Interviewer: The target is the DUF3293 domain-containing protein from Lacimicrobium alkaliphilum.

Target sequence: MTENTDSCAIRQLWQHYSETVFLPEQPLPDWPQAGIVTACNPRGKVLSDNENAALNDKLSNHLHRLSLPYIRLSGCSPDLRHREPSLLVSCTQDQAMSLAGEFKQNAFFWIENDELYLCPCLLQGMPTRSLGHFAERLIHR

Starting minibinder sequence: MSERARRRRLFVRLFFPVLGEVFLEAIENNPAVAALSGSEVAGLRKEVARRLFADAEREFERYGGDDLEEFLRELRRRMRERLEELLRRRR

Here is the predicted structure of the unmutated complex.
Amino acid sequence: MTENTDSCAIRQLWQHYSETVFLPEQPLPDWPQAGIVTACNPRGKVLSDNENAALNDKLSNHLHRLSLPYIRLSGCSPDLRHREPSLLVSCTQDQAMSLAGEFKQNAFFWIENDELYLCPCLLQGMPTRSLGHFAERLIHR
Amino acid sequence: MSERARRRRLFVRLFFPVLGEVFLEAIENNPAVAALSGSEVAGLRKEVARRLFADAEREFERYGGDDLEEFLRELRRRMRERLEELLRRRR
Repeated sequence: MTENTDSCAIRQLWQHYSETVFLPEQPLPDWPQAGIVTACNPRGKVLSDNENAALNDKLSNHLHRLSLPYIRLSGCSPDLRHREPSLLVSCTQDQAMSLAGEFKQNAFFWIENDELYLCPCLLQGMPTRSLGHFAERLIHR
Repeated sequence: MSERARRRRLFVRLFFPVLGEVFLEAIENNPAVAALSGSEVAGLRKEVARRLFADAEREFERYGGDDLEEFLRELRRRMRERLEELLRRRR
């Protein structure tokens, strides 16, 4: 009973992530590979905006120390009702995984050759999933 | 990368952000869209894209780039029109 409920909740969360669209706050760079990572809501636990801003500041400070270029964007539900501040980072996939793990994220996004992937981090056991072309997920403001 | 591949990449990077702009406008200003779930909005976006992508790509290939603003204006108009058509059919 409880295990079936947890498994259903995990699959629903994965489906939710798979529907993510992105709202850039800066012009999109032409990087051949990049990660999308957030420090918000570690382990999927909803925190206040102030707490999430502090965590994202730690993430951006980390990127500065590593000399990794990044821009800001939001990961959003398709109806834009839920928005999570995130960073598009010019890095390797291993670096994106390491960043996501350090900030206790369930998952992160990977972009390579214009293909967008949903990648597990703390939600181990979930497969990496192609979400199609990254541009298909962009919202232009 | 071949010139054909480069042109397709440029088109994709124009088409989908414009589609996103149309849908952001609709989410904010169209009560029929605002009433939909996130999954329903995602479905409509995919359907508008599916109906317009190939024709718009062929039209983009015919333009030498001189009238890009006009091309994008017409593309937005067609996207809005198609969205309204799909919304009418859902009633």

All structures and binding effects here are computed predictions rather than measurements.

Which direction does binding move when the binder takes F to Y at position 16 and P to M at position 17?

Designer: Upward, by prediction, so this mutant becomes the template, the design that further replacements build on. Both positions lie in helix 1 and keep their target partners: A135 and E136 for position 16, H140 for position 17. Binder R13 loses its salt bridges to target D30 and D114 in this model. Removing a proline may steady the helix, but neither replacement can be credited alone.

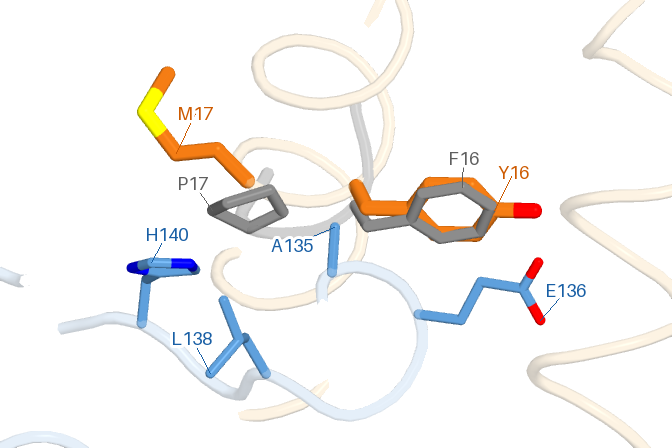
F to Y at position 16 and P to M at position 17, with old side chains gray, new ones orange, and target A135, E136, L138 and H140 blue. These views use one predicted model apiece and draw its polar contacts as dashes; only those that persist from model to model count as bonds in the text.

Interviewer: Y to L at position 16 with R to T at position 45: good idea or bad idea for binding?

Designer: Bad idea; predicted binding drops sharply. In the template, Y16 rests against target A135 and E136, while R45 in helix 3 hydrogen-bonds to the target backbone at E136 and L138. The mutant cannot be placed reliably on the target. Threonine is probably too short to make those bonds, though either replacement could be responsible.

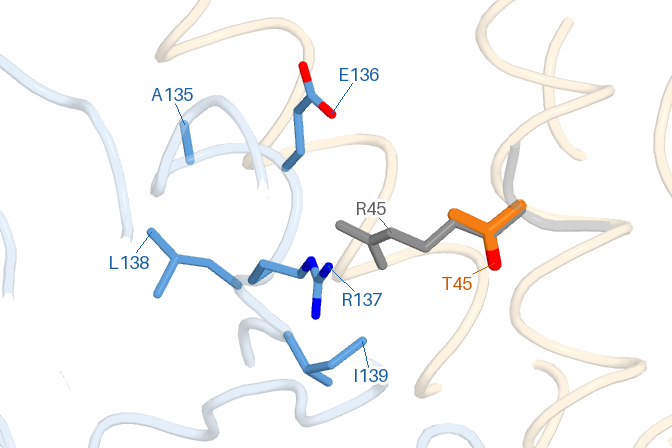
R to T at position 45, laid onto the template's pose beside target residues A135 through I139.

Interviewer: With S to A at position 39 and R to Y at position 45, does the mutant bind more tightly or more loosely than the template?

Designer: Far more loosely, the prediction says, and no dependable bound arrangement emerges. Alanine lacks the hydroxyl that binder S39, in helix 3, uses to bond to target E19. Tyrosine may be unable to reproduce arginine's bonds to the backbone of target E136 and L138. The two effects cannot be separated.

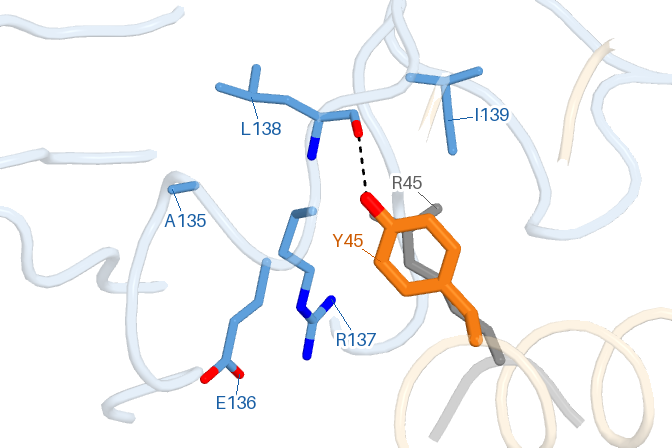
R to Y at position 45, with target residues A135 through I139.

Interviewer: Might R to K at position 45, on its own, be expected to bind more poorly?

Designer: No; binding should be similar, and the template keeps R45. Lysine makes the same hydrogen bonds to the backbone of target E136 and L138. This suggests that a long, positively charged donor suits the site, whichever of the two supplies it.

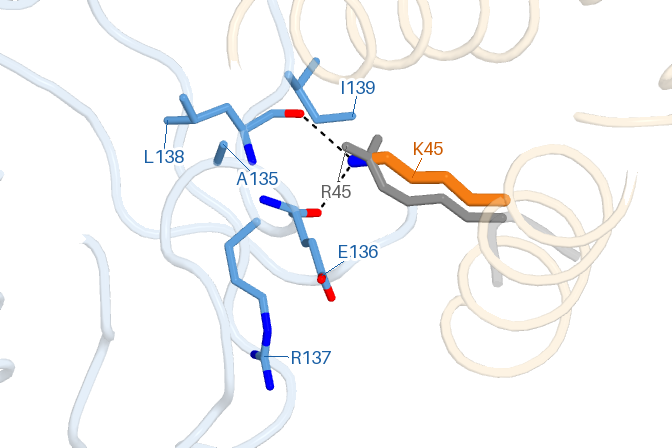
R to K at position 45, with target residues A135 through I139.

Interviewer: Which way does binding go with L to K at position 72?

Designer: Upward in the prediction, and K72 joins the template. Neither residue makes a lasting target contact from this spot in helix 4. Elsewhere, binder L24 gains contact with target H140. An indirect effect is possible, but the contacts do not show how it would arise.

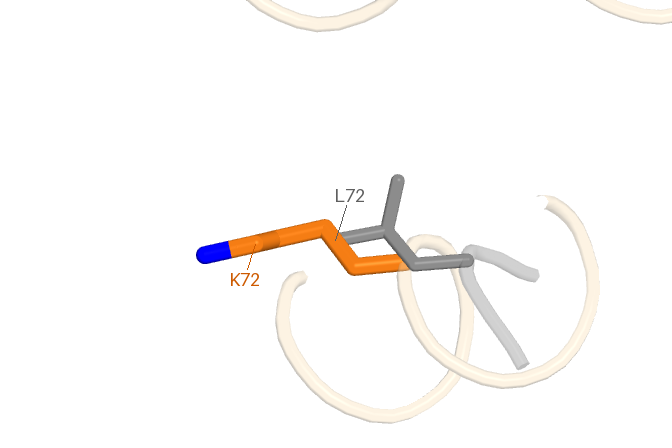
L to K at position 72, with no target residue near enough to draw.

Interviewer: Is M to E at position 17 a good idea or a bad one?

Designer: A bad one; computed affinity falls. Glutamate still lies against target H140, as methionine does, but binder L24 loses its contact with that histidine. A negative charge may suit this packing site less well than methionine's flexible, nonpolar chain.

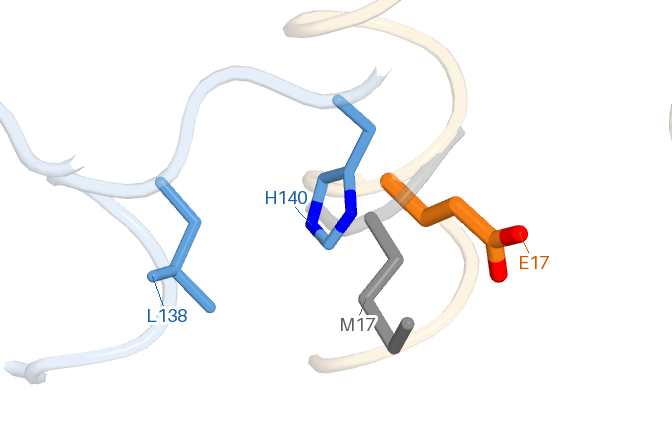
M to E at position 17, with target L138 and H140.

Interviewer: Does L to I at position 24 make for a tighter or a looser binder?

Designer: Looser, as modelled. Leucine in helix 1 touches target I139, H140 and R141, whereas isoleucine trades H140 for L80. Since the two are equal in size and both nonpolar, shape is the likely cause: isoleucine branches closer to the backbone and is also less at home in a helix.

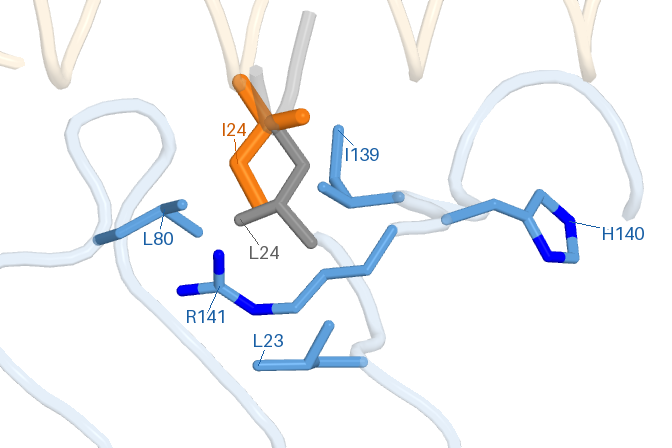
L to I at position 24, with target L23, L80, I139, H140 and R141.

Interviewer: Might R to Y at position 9 weaken binding?

Designer: Yes, much poorer binding is expected. Binder R9, in helix 1, forms salt bridges with target D30 and D114. Tyrosine touches both and hydrogen-bonds to D30, but it carries no positive charge, which is probably what this acidic pair needs. Binder L36 also loses its backbone hydrogen bond to target R81.

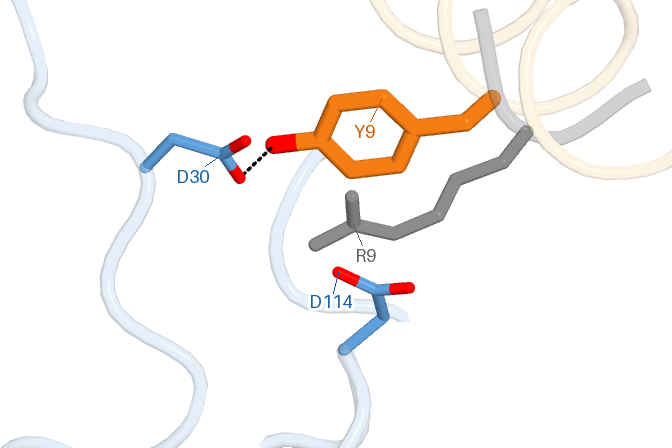
R to Y at position 9, with target D30 and D114.

Interviewer: Where does binding move with Y to R at position 16?

Designer: Steeply downward, by prediction. Tyrosine sits against target A135 and E136, while the mutant has no trustworthy placement, so its contacts offer no explanation. Arginine's long, charged side chain may be hard to accommodate here, even with the target's acidic E136 nearby.

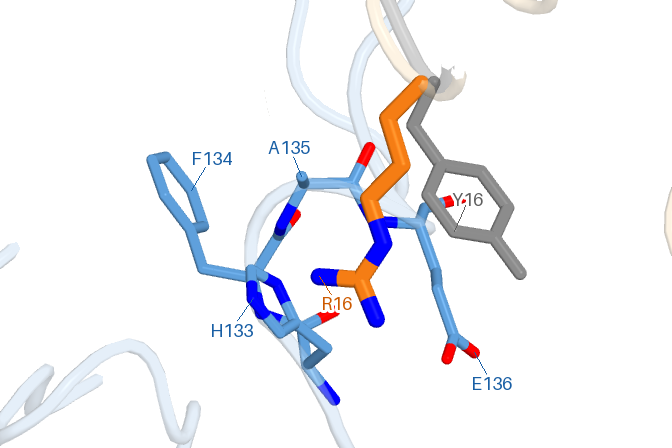
Y to R at position 16, laid onto the template's pose beside target H133, F134, A135 and E136.

Interviewer: E to D at position 21: good idea or bad?

Designer: Bad; predicted binding drops a long way. Both side chains, in helix 1, only graze target H140 and R141. Binder L24 loses contact with target H140, while binder R9 gains packing against target D114. Aspartate's weaker preference for helices may contribute, but these small contact shifts do not account for so large a loss.

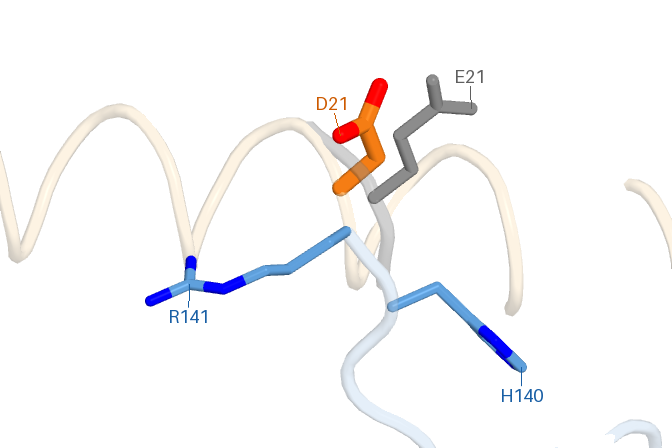
E to D at position 21, with target H140 and R141.

Interviewer: With V to S at position 12, is the hold on the target tighter or looser?

Designer: Looser, according to the prediction. Valine in helix 1 leans on target H133, and serine keeps no steady contact with the target. The smaller, polar side chain seems to lack the nonpolar surface needed to cover that histidine.

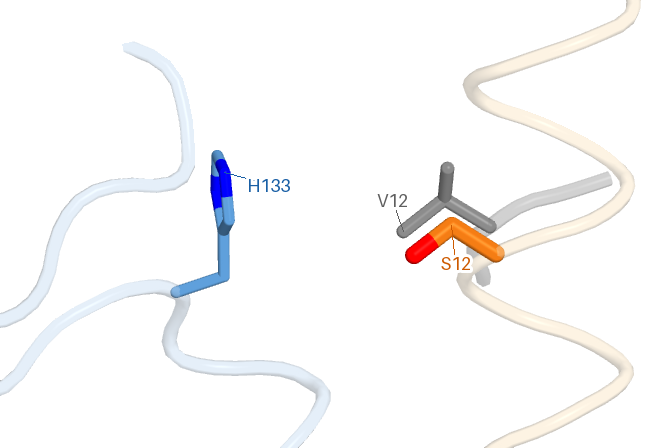
V to S at position 12, with target H133.

Interviewer: Would you expect poorer binding from R to N at position 13 together with E to N at position 21?

Designer: No; predicted binding is similar, and the template stays. R13, which in the current template forms salt bridges with target D30 and D114, gives way to an asparagine that just brushes target H133 and A135. Position 21 goes from a glancing contact to a hydrogen bond with the backbone of target H140. Binder R9 gains packing against target D114, and binder L24 loses target H140. Gains may offset losses, or neither replacement may matter much.

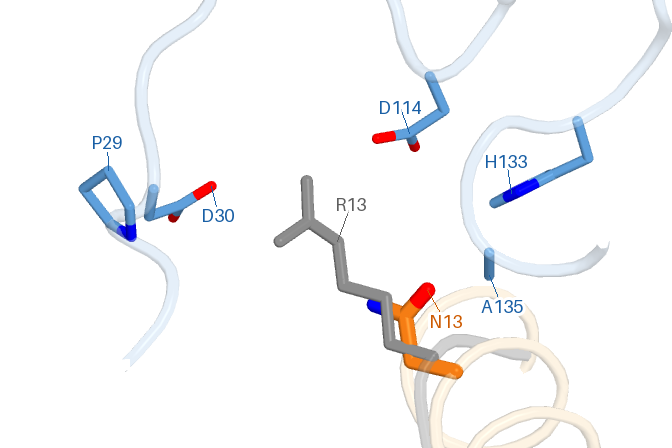
R to N at position 13, with target P29, D30, D114, H133 and A135.

Interviewer: Which direction does binding take with E to Q at position 21 and G to W at position 38?

Designer: Far downward, as computed. Binder G38, in helix 3, makes a backbone hydrogen bond to target D79. Tryptophan gives that up and lies against target H16, E19, S77 and P78, while glutamine meets target H140 more fully than glutamate does. The bulky ring may prevent the backbone's close approach, though the glutamine could share the blame.

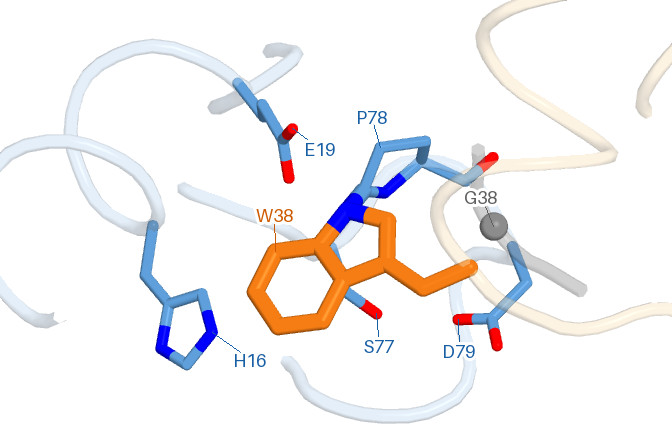
G to W at position 38, with target H16, E19, S77, P78 and D79.

Interviewer: And E to L at position 21, good or bad for binding?

Designer: Bad; modelled affinity declines. Leucine settles against target R141, where glutamate only skims H140 and R141, and binder L24 loses target H140. That contact also disappears in the double asparagine mutant at no net predicted cost, so it is an incomplete explanation.

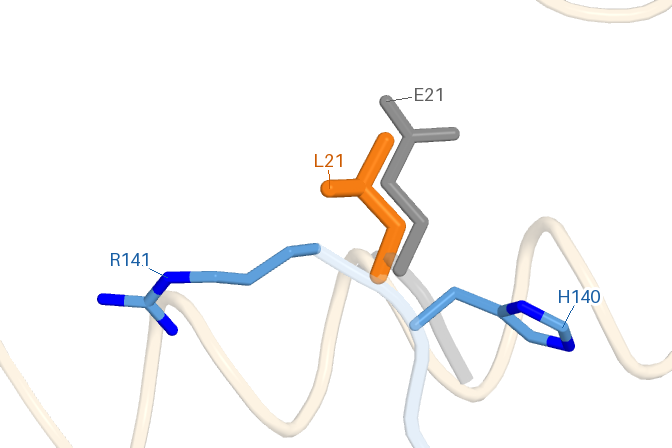
E to L at position 21, with target H140 and R141.

Interviewer: Does the mutant with L to Y at position 24 bind more tightly or more loosely than the template?

Designer: More tightly, by prediction, and it becomes the template. Tyrosine keeps leucine's contacts with target I139, H140 and R141 and extends to target L23 and L80. Its larger ring plausibly spans this partly nonpolar patch better than leucine or isoleucine can. Binder E28 also switches its salt bridge from target R141 to R83.

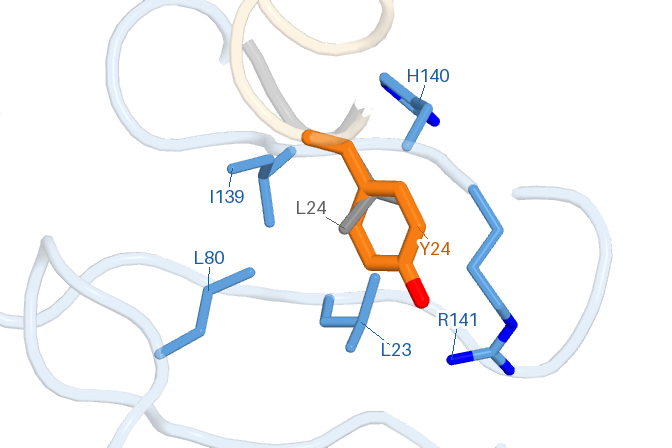
L to Y at position 24, with target L23, L80, I139, H140 and R141.

Interviewer: Might Y to N at position 16 give poorer binding?

Designer: No; it is expected to bind about as well, and the template retains Y16. Asparagine contacts target A135 and E136 just as tyrosine does, and binder E21 now rests against target H140. An aromatic ring therefore appears unnecessary here, despite the poor prediction for arginine.

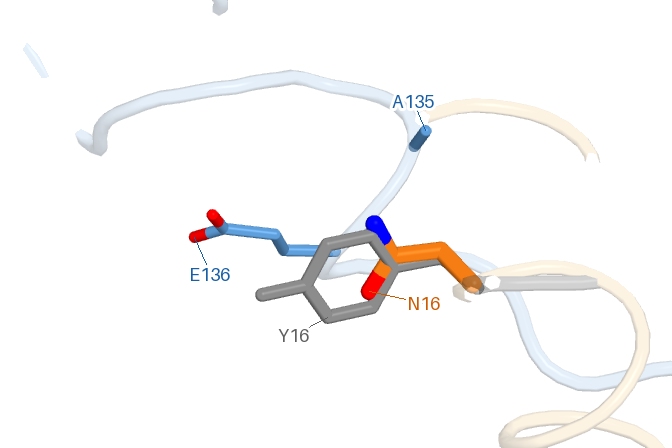
Y to N at position 16, with target A135 and E136.

Interviewer: Which way does binding move with G to I at position 20 and L to W at position 36?

Designer: Sharply downward in the prediction, with no credible bound structure. In the template, G20 in helix 1 lightly touches target L138, I139 and H140, and the backbone of loop residue L36 bonds to target R81. Added bulk at either position could hold the surfaces apart, but the pair does not reveal which.

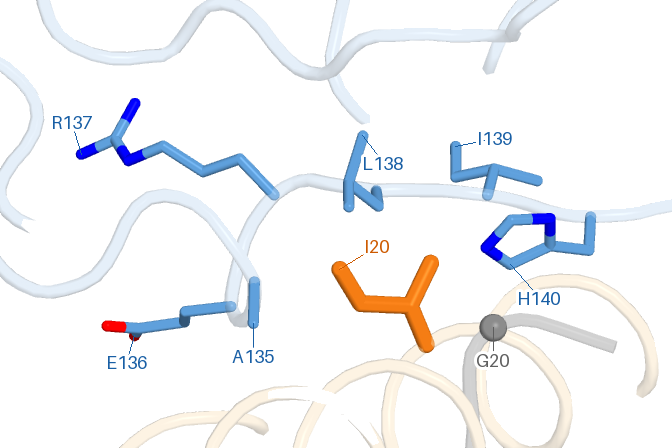
G to I at position 20, with target residues A135 through H140.

Interviewer: Which design comes out best overall?

Designer: The one carrying F to Y at position 16, P to M at position 17, L to Y at position 24 and L to K at position 72. It is predicted to bind far better than the starting design, and its interface is modelled with confidence.

Final sequence: MSERARRRRLFVRLFYMVLGEVFYEAIENNPAVAALSGSEVAGLRKEVARRLFADAEREFERYGGDDLEEFKRELRRRMRERLEELLRRRR

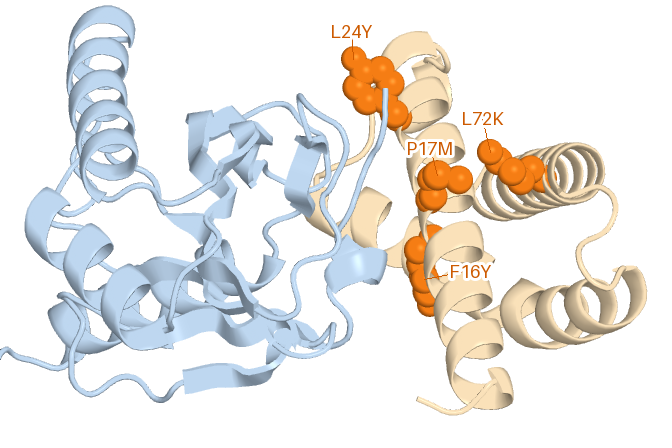
The whole final complex, with the target pale blue, the binder pale orange, and side chains that differ from the start as orange spheres.

Interviewer: What does this target want from a binder?

Designer: The predictions favor positive charge at two binder sites: arginine at position 9, facing target D30 and D114, and arginine or lysine at 45, reaching the backbone of target E136 and L138. Binder R13 joins the same acidic pair, though it appears replaceable when position 21 is asparagine.

Along helix 1, they favor valine at 12 against target H133, tyrosine or asparagine at 16, methionine over glutamate at 17, and a broad tyrosine ring at 24 that covers target L23, L80 and I139 through R141. Binder I27, V41 and A42 add packing around target P78 to L80, binder E28 pairs with target R83, and the binder backbone at 34, 36 and 38 bonds to target R81 and D79. Lysine at 72 is favored too, for unclear reasons.

They argue against tyrosine at 9, serine at 12, arginine at 16, aspartate or leucine at 21, and isoleucine at 24. Extra bulk at 20, 36 or 38 and uncharged residues at 45 also look risky, although that evidence comes only from paired replacements.